User: The target is the multidrug transporter MatE from Neisseriaceae, a membrane protein whose family exports drugs from cells; the chain used may be only one domain of it. The binder is an 82-residue minibinder. Where on the target does it sit?
Target sequence: MFEAFILGFWIIWSSGRNVRAVSEGLGFTIIAILVRQLSAFDMPMIDTYWMVFNGALWAFASTVFYIVGRFSGSFMTSCVFAAIAGVGYFQLLQHLPKWVHNWLA
Starting binder: DNEEEEEFKKLIIKKLEGMIVTIKALKEIVEILIEILKKEAERNPEEAPEILAEIPRIERILRILEILEEIFEKIVEILEEN

In silico complex, binder last:
Amino acid sequence: MFEAFILGFWIIWSSGRNVRAVSEGLGFTIIAILVRQLSAFDMPMIDTYWMVFNGALWAFASTVFYIVGRFSGSFMTSCVFAAIAGVGYFQLLQHLPKWVHNWLA
Amino acid sequence: DNEEEEEFKKLIIKKLEGMIVTIKALKEIVEILIEILKKEAERNPEEAPEILAEIPRIERILRILEILEEIFEKIVEILEEN
């Protein structure tokens, strides 16, 4: 939830800059990981599950930044992309734990 | 009274140590990513300009992680001294 709002804001903020999709996605994903860990009460378990889960989120974020950089032409368009990306990211967070668990089973 | 403060302090230290472990792992991953990108730019001259453009930004991310790790480690050090 919180992470989706951060992504939306980042998309809008990035719309006026020279966007490098991989670097922007990486920066966002690192922020998201740190926010998630800050909210956690347990030590992190950095294993294959963690790598695949966060890698998938990084791939999503990078794709979103690429699309916005390629196709966004105005502030309004960037806001629309930010809203769609935020919803998409939130949906991904809801389903990805189950998907990754099934992939690694 | 003092027991409650010590429990709260231990909880904060535990949370900060979790952050530090996460940051160390992220630093290693970012360092590996930078090396992979440098090698790919050497192997693939056609894509090298795009790959090399990413590297300075990723190196900035690494420096930020280094600073953040130092800050958290210092905070833990101060808390443990008290």

Expert: Everything here, structures and binding changes alike, is what a computational model predicts, not what anyone has observed. The site has two characters. The target's Arg20, Ser23 and Glu24 form a polar end, which faces helix 2 of the binder. Beyond it runs a greasy stretch, with Leu26, Ile30, Ile33 and Leu34, then a loop from Ala40 to Ile46, then Trp50 and Trp58. Helix 1 of the binder covers most of that stretch, while Ile58, Ile61 and Leu65 of helix 2 pack on the target's Leu26 and Ile30.

User: Start at the polar end. Binder Arg57, on helix 2, becomes glutamine: Arg57Gln. What happens?

Expert: The edit is predicted to be clearly advantageous, so it joins the baseline. Arg57 makes a salt bridge with the target's Glu24, a hydrogen bond to the backbone of Asn18 and packing on Arg20 and Ser23, but it also sits near two like charges, Arg17 and Arg20. Gln57 keeps only the packing on Ser23. A likely reason for the gain is relief from that repulsion, which would have to outweigh the lost salt bridge.

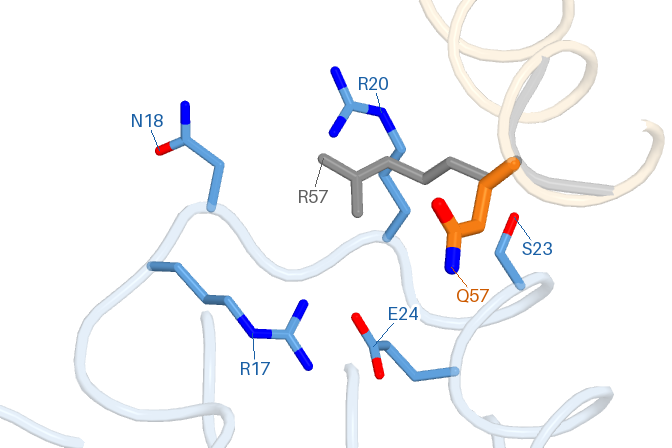
Arg57Gln, with the old side chain in gray, the new one in orange and the target's Arg17, Asn18, Arg20, Ser23 and Glu24 in blue. Here and below, any dashes link polar atoms that lie close in one sampled model; a bond that most other predictions lack is treated as absent in the text.

User: Next, three edits together: Met19His+Glu54Gln+Ile61Lys. Met19 is on helix 1, the other two on helix 2.

Expert: Computed binding goes down sharply, and the baseline stays as it is. Before the edits, Met19 packs on the target's Leu34, Gln37 and Leu38, Ile61 packs on Leu26, and Glu54 bonds with Ser23 and lies against Arg20. With all three changed, the model no longer places the binder with confidence, so there are no new contacts to read. Putting polar or charged groups at two greasy contacts probably hurts, but the trio can't be separated.

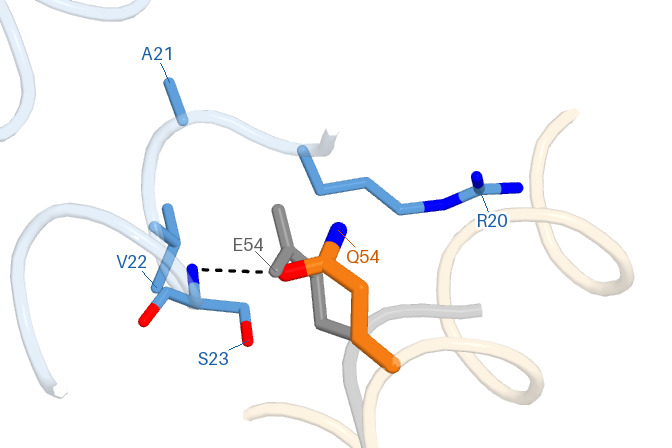
Glu54Gln, shown with the target's Arg20, Ala21, Val22 and Ser23.

User: Gly18 on helix 1 has no side chain to speak of and just grazes the target's Gln37, Met43 and Pro44. What does Gly18Trp do?

Expert: It is tolerated, with computed binding essentially level, so it isn't carried forward. Trp18 packs on Phe41, Asp42, Met43 and Pro44 of the target's loop, and Gln57 picks up a hydrogen bond to Glu24. The contacts don't show why so much added surface brings no predicted gain.

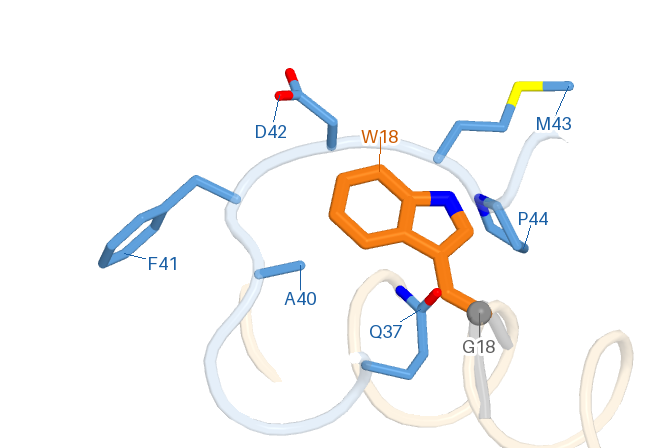
Gly18Trp, shown with the target's Gln37, Ala40, Phe41, Asp42, Met43 and Pro44.

User: Back to position 54, this time alone and with the charge kept: Glu54Asp.

Expert: This variant is predicted to be clearly advantageous and becomes the baseline. Glu54 packs on the target's Arg20 and Val22 and has several hydrogen bonds around Val22 and Ser23. Asp54 has fewer bonds, keeping one to Ser23, but forms a salt bridge with Arg20. Glu50 now pairs with Arg20 too, and Ala53 packs on it. Better use of that positive charge is the likely reason.

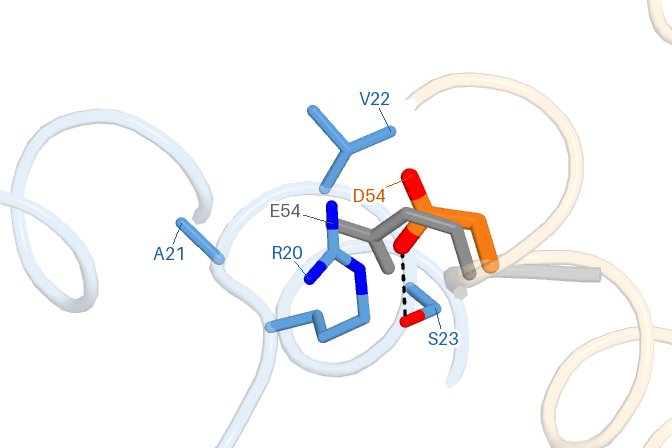
Glu54Asp, shown with the target's Arg20, Ala21, Val22 and Ser23.

User: Ile12, on helix 1, has no steady contact with the target. Does Ile12Leu matter?

Expert: Hardly: computed binding stays about where it was, and the baseline is unchanged. Leu12 has no steady target contact either, and one greasy side chain replaces another of the same size, so a flat result is unsurprising.

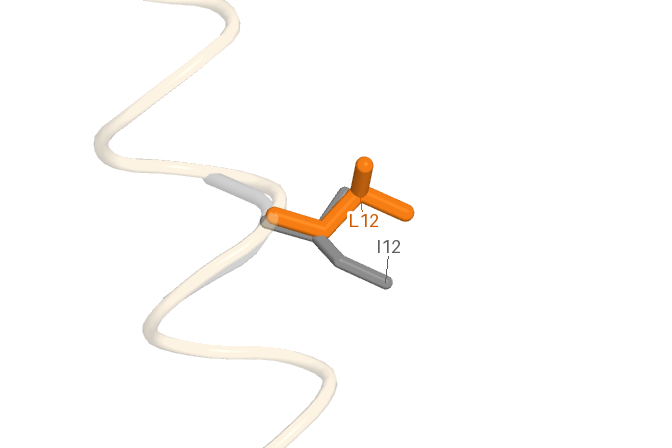
Ile12Leu, with no target residue close enough to be drawn.

User: Now a trio on helix 1: Glu4Met+Glu17Lys+Ile29Leu. Glu4 is away from the target, Glu17 just reaches its Met43, and Ile29 packs on Trp50 and Met51.

Expert: Together they are predicted to be plainly advantageous, and all three enter the baseline. Met4 still touches nothing, Lys17 still only grazes Met43, and Leu29 keeps Trp50 but loses Met51. The gains appear at unedited residues: Lys14 now hydrogen-bonds to the backbone of the target's Phe41, and the binder's Leu26 reaches Trp50. Nothing shows which edit is responsible.

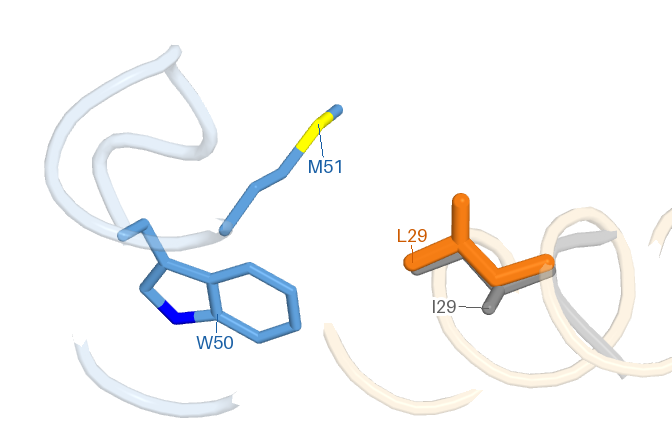
Ile29Leu, shown with the target's Trp50 and Met51.

User: The binder's Leu26 now packs on the target's Ile30, Ile33, Leu34 and Trp50. What about Leu26Gln+Ala53Arg+Asp54Gln?

Expert: Strongly damaging, by prediction, so the baseline holds. Gln26 bonds to the backbone of Ile30 but no longer packs on Ile33 or Trp50. Arg53 brings a positive charge up to the target's Arg20, and Gln54 gives up the salt bridge with that same arginine; Glu50 loses its own as well. Lost greasy packing and a poorer charge match both fit the drop, though their shares are unknown.

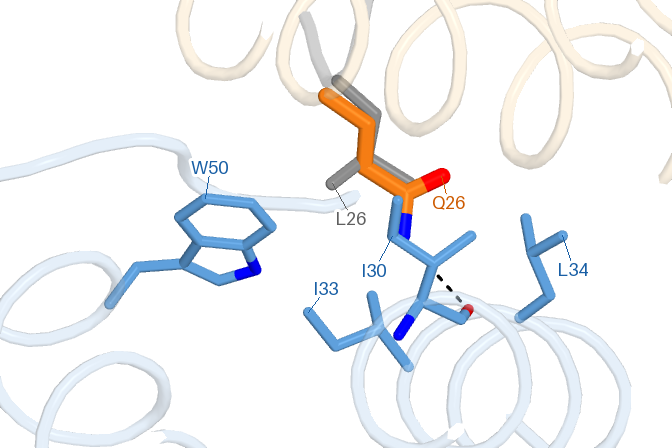
Leu26Gln, shown with the target's Ile30, Ile33, Leu34 and Trp50.

User: If aspartate suits position 54, does it suit position 50? Take Glu50Asp, on helix 2.

Expert: It is tolerated but brings no real change, so Glu50 stays. Either residue makes a salt bridge with the target's Arg20 and a hydrogen bond to it through the binder's own backbone. With charge and contacts both preserved, a level result makes sense.

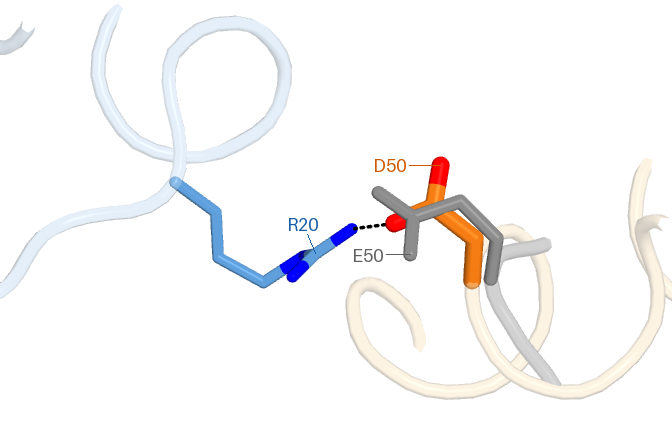
Glu50Asp, shown with the target's Arg20.

User: And Ile23Met? Ile23 is on helix 1 and packs on the target's Leu34.

Expert: Computed binding barely moves, and the baseline is kept. Met23 only brushes Leu34, so some contact is lost, but the side chain is still greasy, which may be why the change is tolerated.

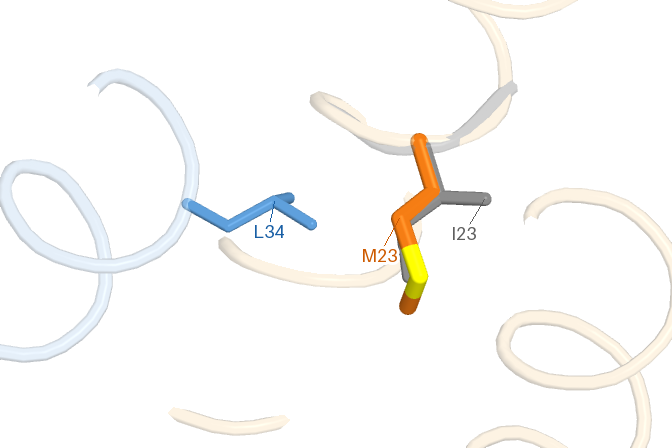
Ile23Met, shown with the target's Leu34.

User: Consider Lys14Met+Leu33Val+Gln57Arg. The last puts the original arginine back, while Lys14 bonds to the backbone of the target's Phe41 and Leu33 packs on Trp58.

Expert: Computed binding falls a long way, and none of the three is kept. Met14 loses the bond to Phe41, and the smaller Val33 no longer holds Trp58. Arg57 regains its bond to the backbone of Asn18 but again sits by Arg20, while Asp54 loses its salt bridge with that residue. Crowding Arg20 with positive charge may contribute, as may the other two losses.

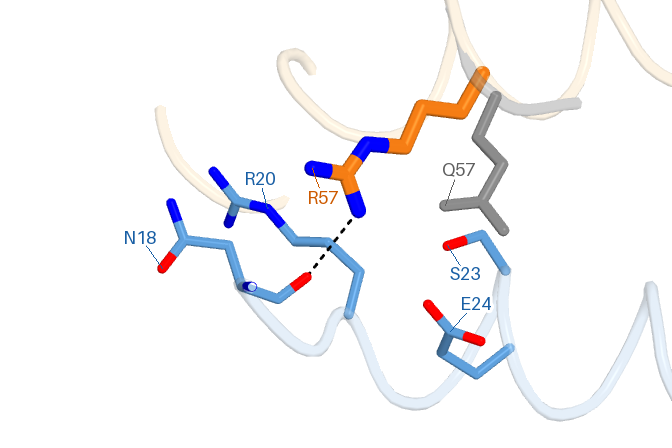
Gln57Arg, shown with the target's Asn18, Arg20, Ser23 and Glu24.

User: Ala25, on helix 1, is a small residue packed on the target's Ile46. Would a larger one help, as in Ala25Met?

Expert: No, the edit is predicted to be damaging, and Ala25 remains. Met25 still packs on Ile46, and Thr22 gains a hydrogen bond to Gln37, but the binder's Leu26 loses Trp50. The extra bulk may disturb its neighbor's packing.

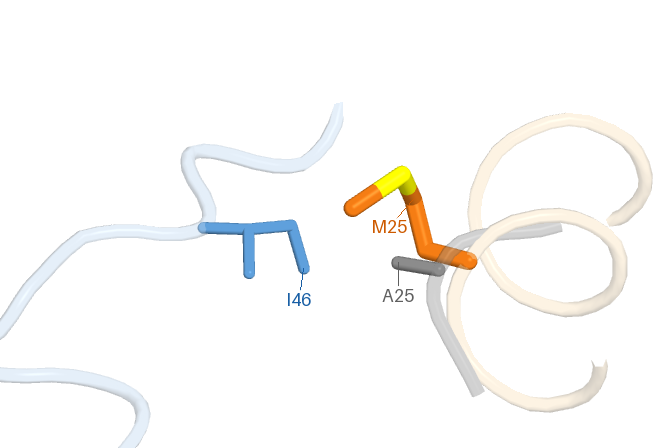
Ala25Met, shown with the target's Ile46.

User: What of Lys15Arg+Thr22Glu+Ala25Asp, all on helix 1? Lys15 bonds to the backbone of the target's Leu38 and Ala40, and Thr22 lies near Ile33, Leu34, Gln37, Pro44 and Ile46.

Expert: The combination is predicted to be severely damaging, and the baseline stands. The model loses confidence in where the binder sits, so the new contacts can't be read. Two of the edits place acids against a mostly greasy surface, a plausible cause; Lys15Arg keeps its charge, but its own effect is hidden.

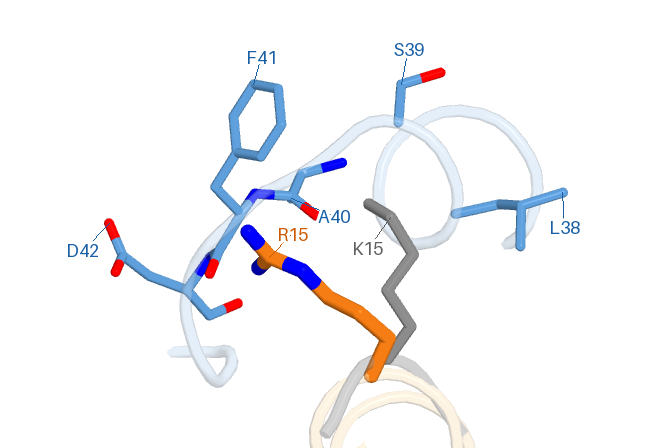
Lys15Arg, laid onto the earlier design's pose, with the target's Leu38, Ser39, Ala40, Phe41 and Asp42.

User: Return to position 23 with a charged residue: Ile23Glu.

Expert: This one is damaging in the predictions, so Ile23 stays. Like Met23, Glu23 only brushes the target's Leu34, but it sets a charge beside a greasy residue, which likely explains why it fares worse than methionine. The bond from Lys14 to Phe41 also disappears, while Thr22 now packs on Gln37.

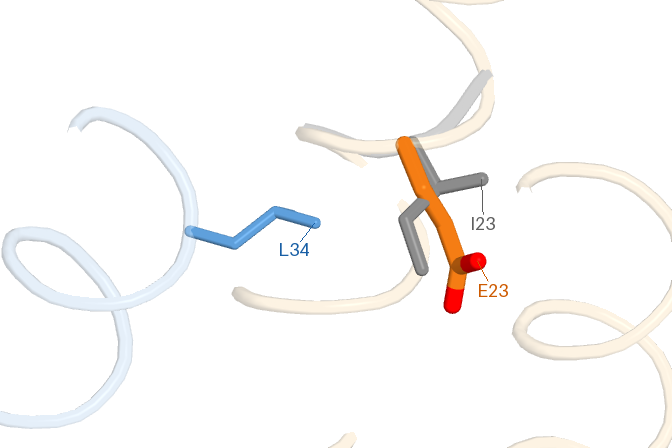
Ile23Glu, shown with the target's Leu34.

User: Lys17 came in with the helix 1 trio and merely grazes the target's Met43. What does Lys17Met do?

Expert: It is tolerated, with no meaningful shift in computed binding, and Lys17 is retained. Met17 does pack on Met43, a match of greasy side chains, yet the contacts don't say why this adds nothing.

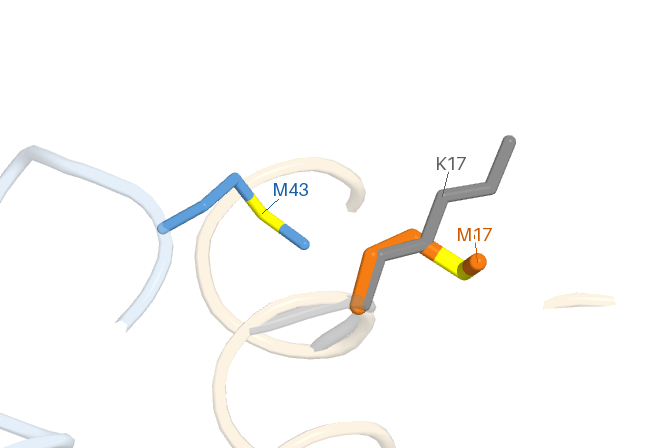
Lys17Met, shown with the target's Met43.

User: Then Val30Glu+Gln57Met+Ile58Leu. Val30, on helix 1, lies near the target's Ile30, and Ile58, on helix 2, packs on its Leu26.

Expert: A heavy loss is predicted, and the baseline is unchanged. Glu30 puts a charge near Ile30, Met57 packs on Ser23 and Glu24 but can't keep the hydrogen bond to Glu24, and Leu58 only grazes the target's Leu26. Elsewhere, the binder's Leu26 loses Trp50 and Ile61 loses the target's Leu26. Weaker greasy packing fits the result, but no single edit can be blamed.

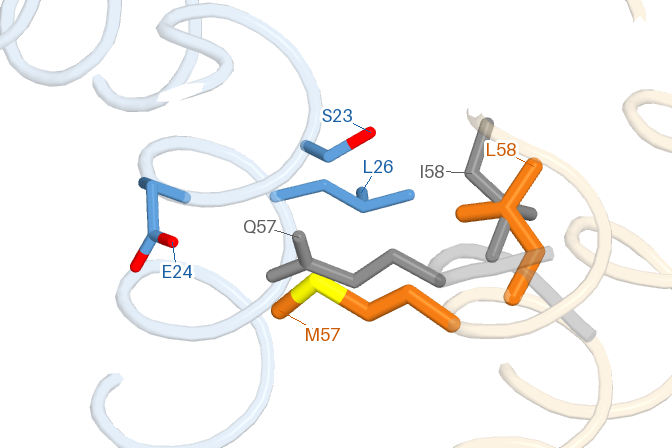
Gln57Met and Ile58Leu, shown with the target's Ser23, Glu24 and Leu26.

User: Finally, Leu26Tyr+Asp54Gln+Ile58Val, which touches both helices.

Expert: Computed binding drops steeply, so the baseline survives. No confident placement remains to show what replaces the old contacts. At stake are the binder's Leu26 in its greasy pocket, Asp54 with its salt bridge to Arg20, and Ile58 against the target's Leu26. The polar group on tyrosine and the charge missing from Gln54 are both possible causes.

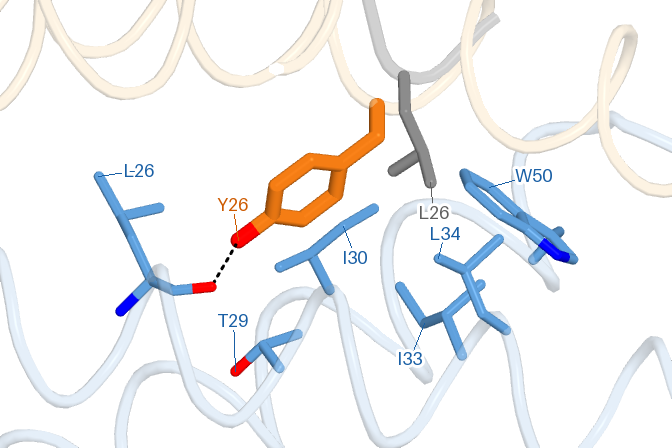
Leu26Tyr, shown with the target's Leu26, Thr29, Ile30, Ile33, Leu34 and Trp50.

User: Which design is the best overall, then?

Expert: The baseline carrying Glu4Met, Glu17Lys, Ile29Leu, Glu54Asp and Arg57Gln. Its computed binding is far better than the starting design's, and its predicted interface is confident.
Final binder: DNEMEEEFKKLIIKKLKGMIVTIKALKELVEILIEILKKEAERNPEEAPEILADIPQIERILRILEILEEIFEKIVEILEEN

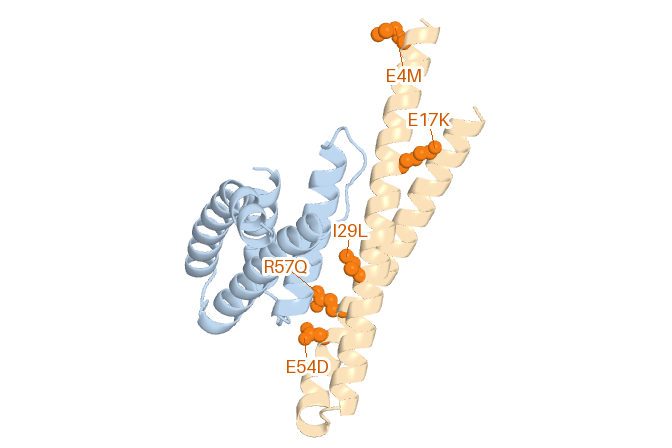
The whole final complex, with the target in pale blue, the binder in pale orange and the side chains that differ from the start as orange spheres.

User: What does this target want from a binder?

Expert: The predictions favor acids facing the target's Arg20. Position 54 does best with aspartate, and position 50 accepts glutamate or aspartate. Position 57 favors neutral, polar glutamine over arginine when tested alone; methionine there was seen only in a losing group.

Along helix 1, they favor greasy side chains at positions 19, 23, 26, 29 and 33, facing the stretch from the target's Ile30 to Trp58. Position 23 accepts isoleucine or methionine but not glutamate, and position 25 favors small alanine over methionine. Lys14 and Lys15 reach backbone on the target's loop and look worth keeping, though they were changed only in groups. On helix 2, Ile58 and Ile61 cover the target's Leu26, with the same caution.

What to avoid is charge against the greasy stretch and extra positive charge beside Arg20. Added contact alone is no guarantee either: Gly18Trp and Lys17Met both gain packing without a predicted benefit.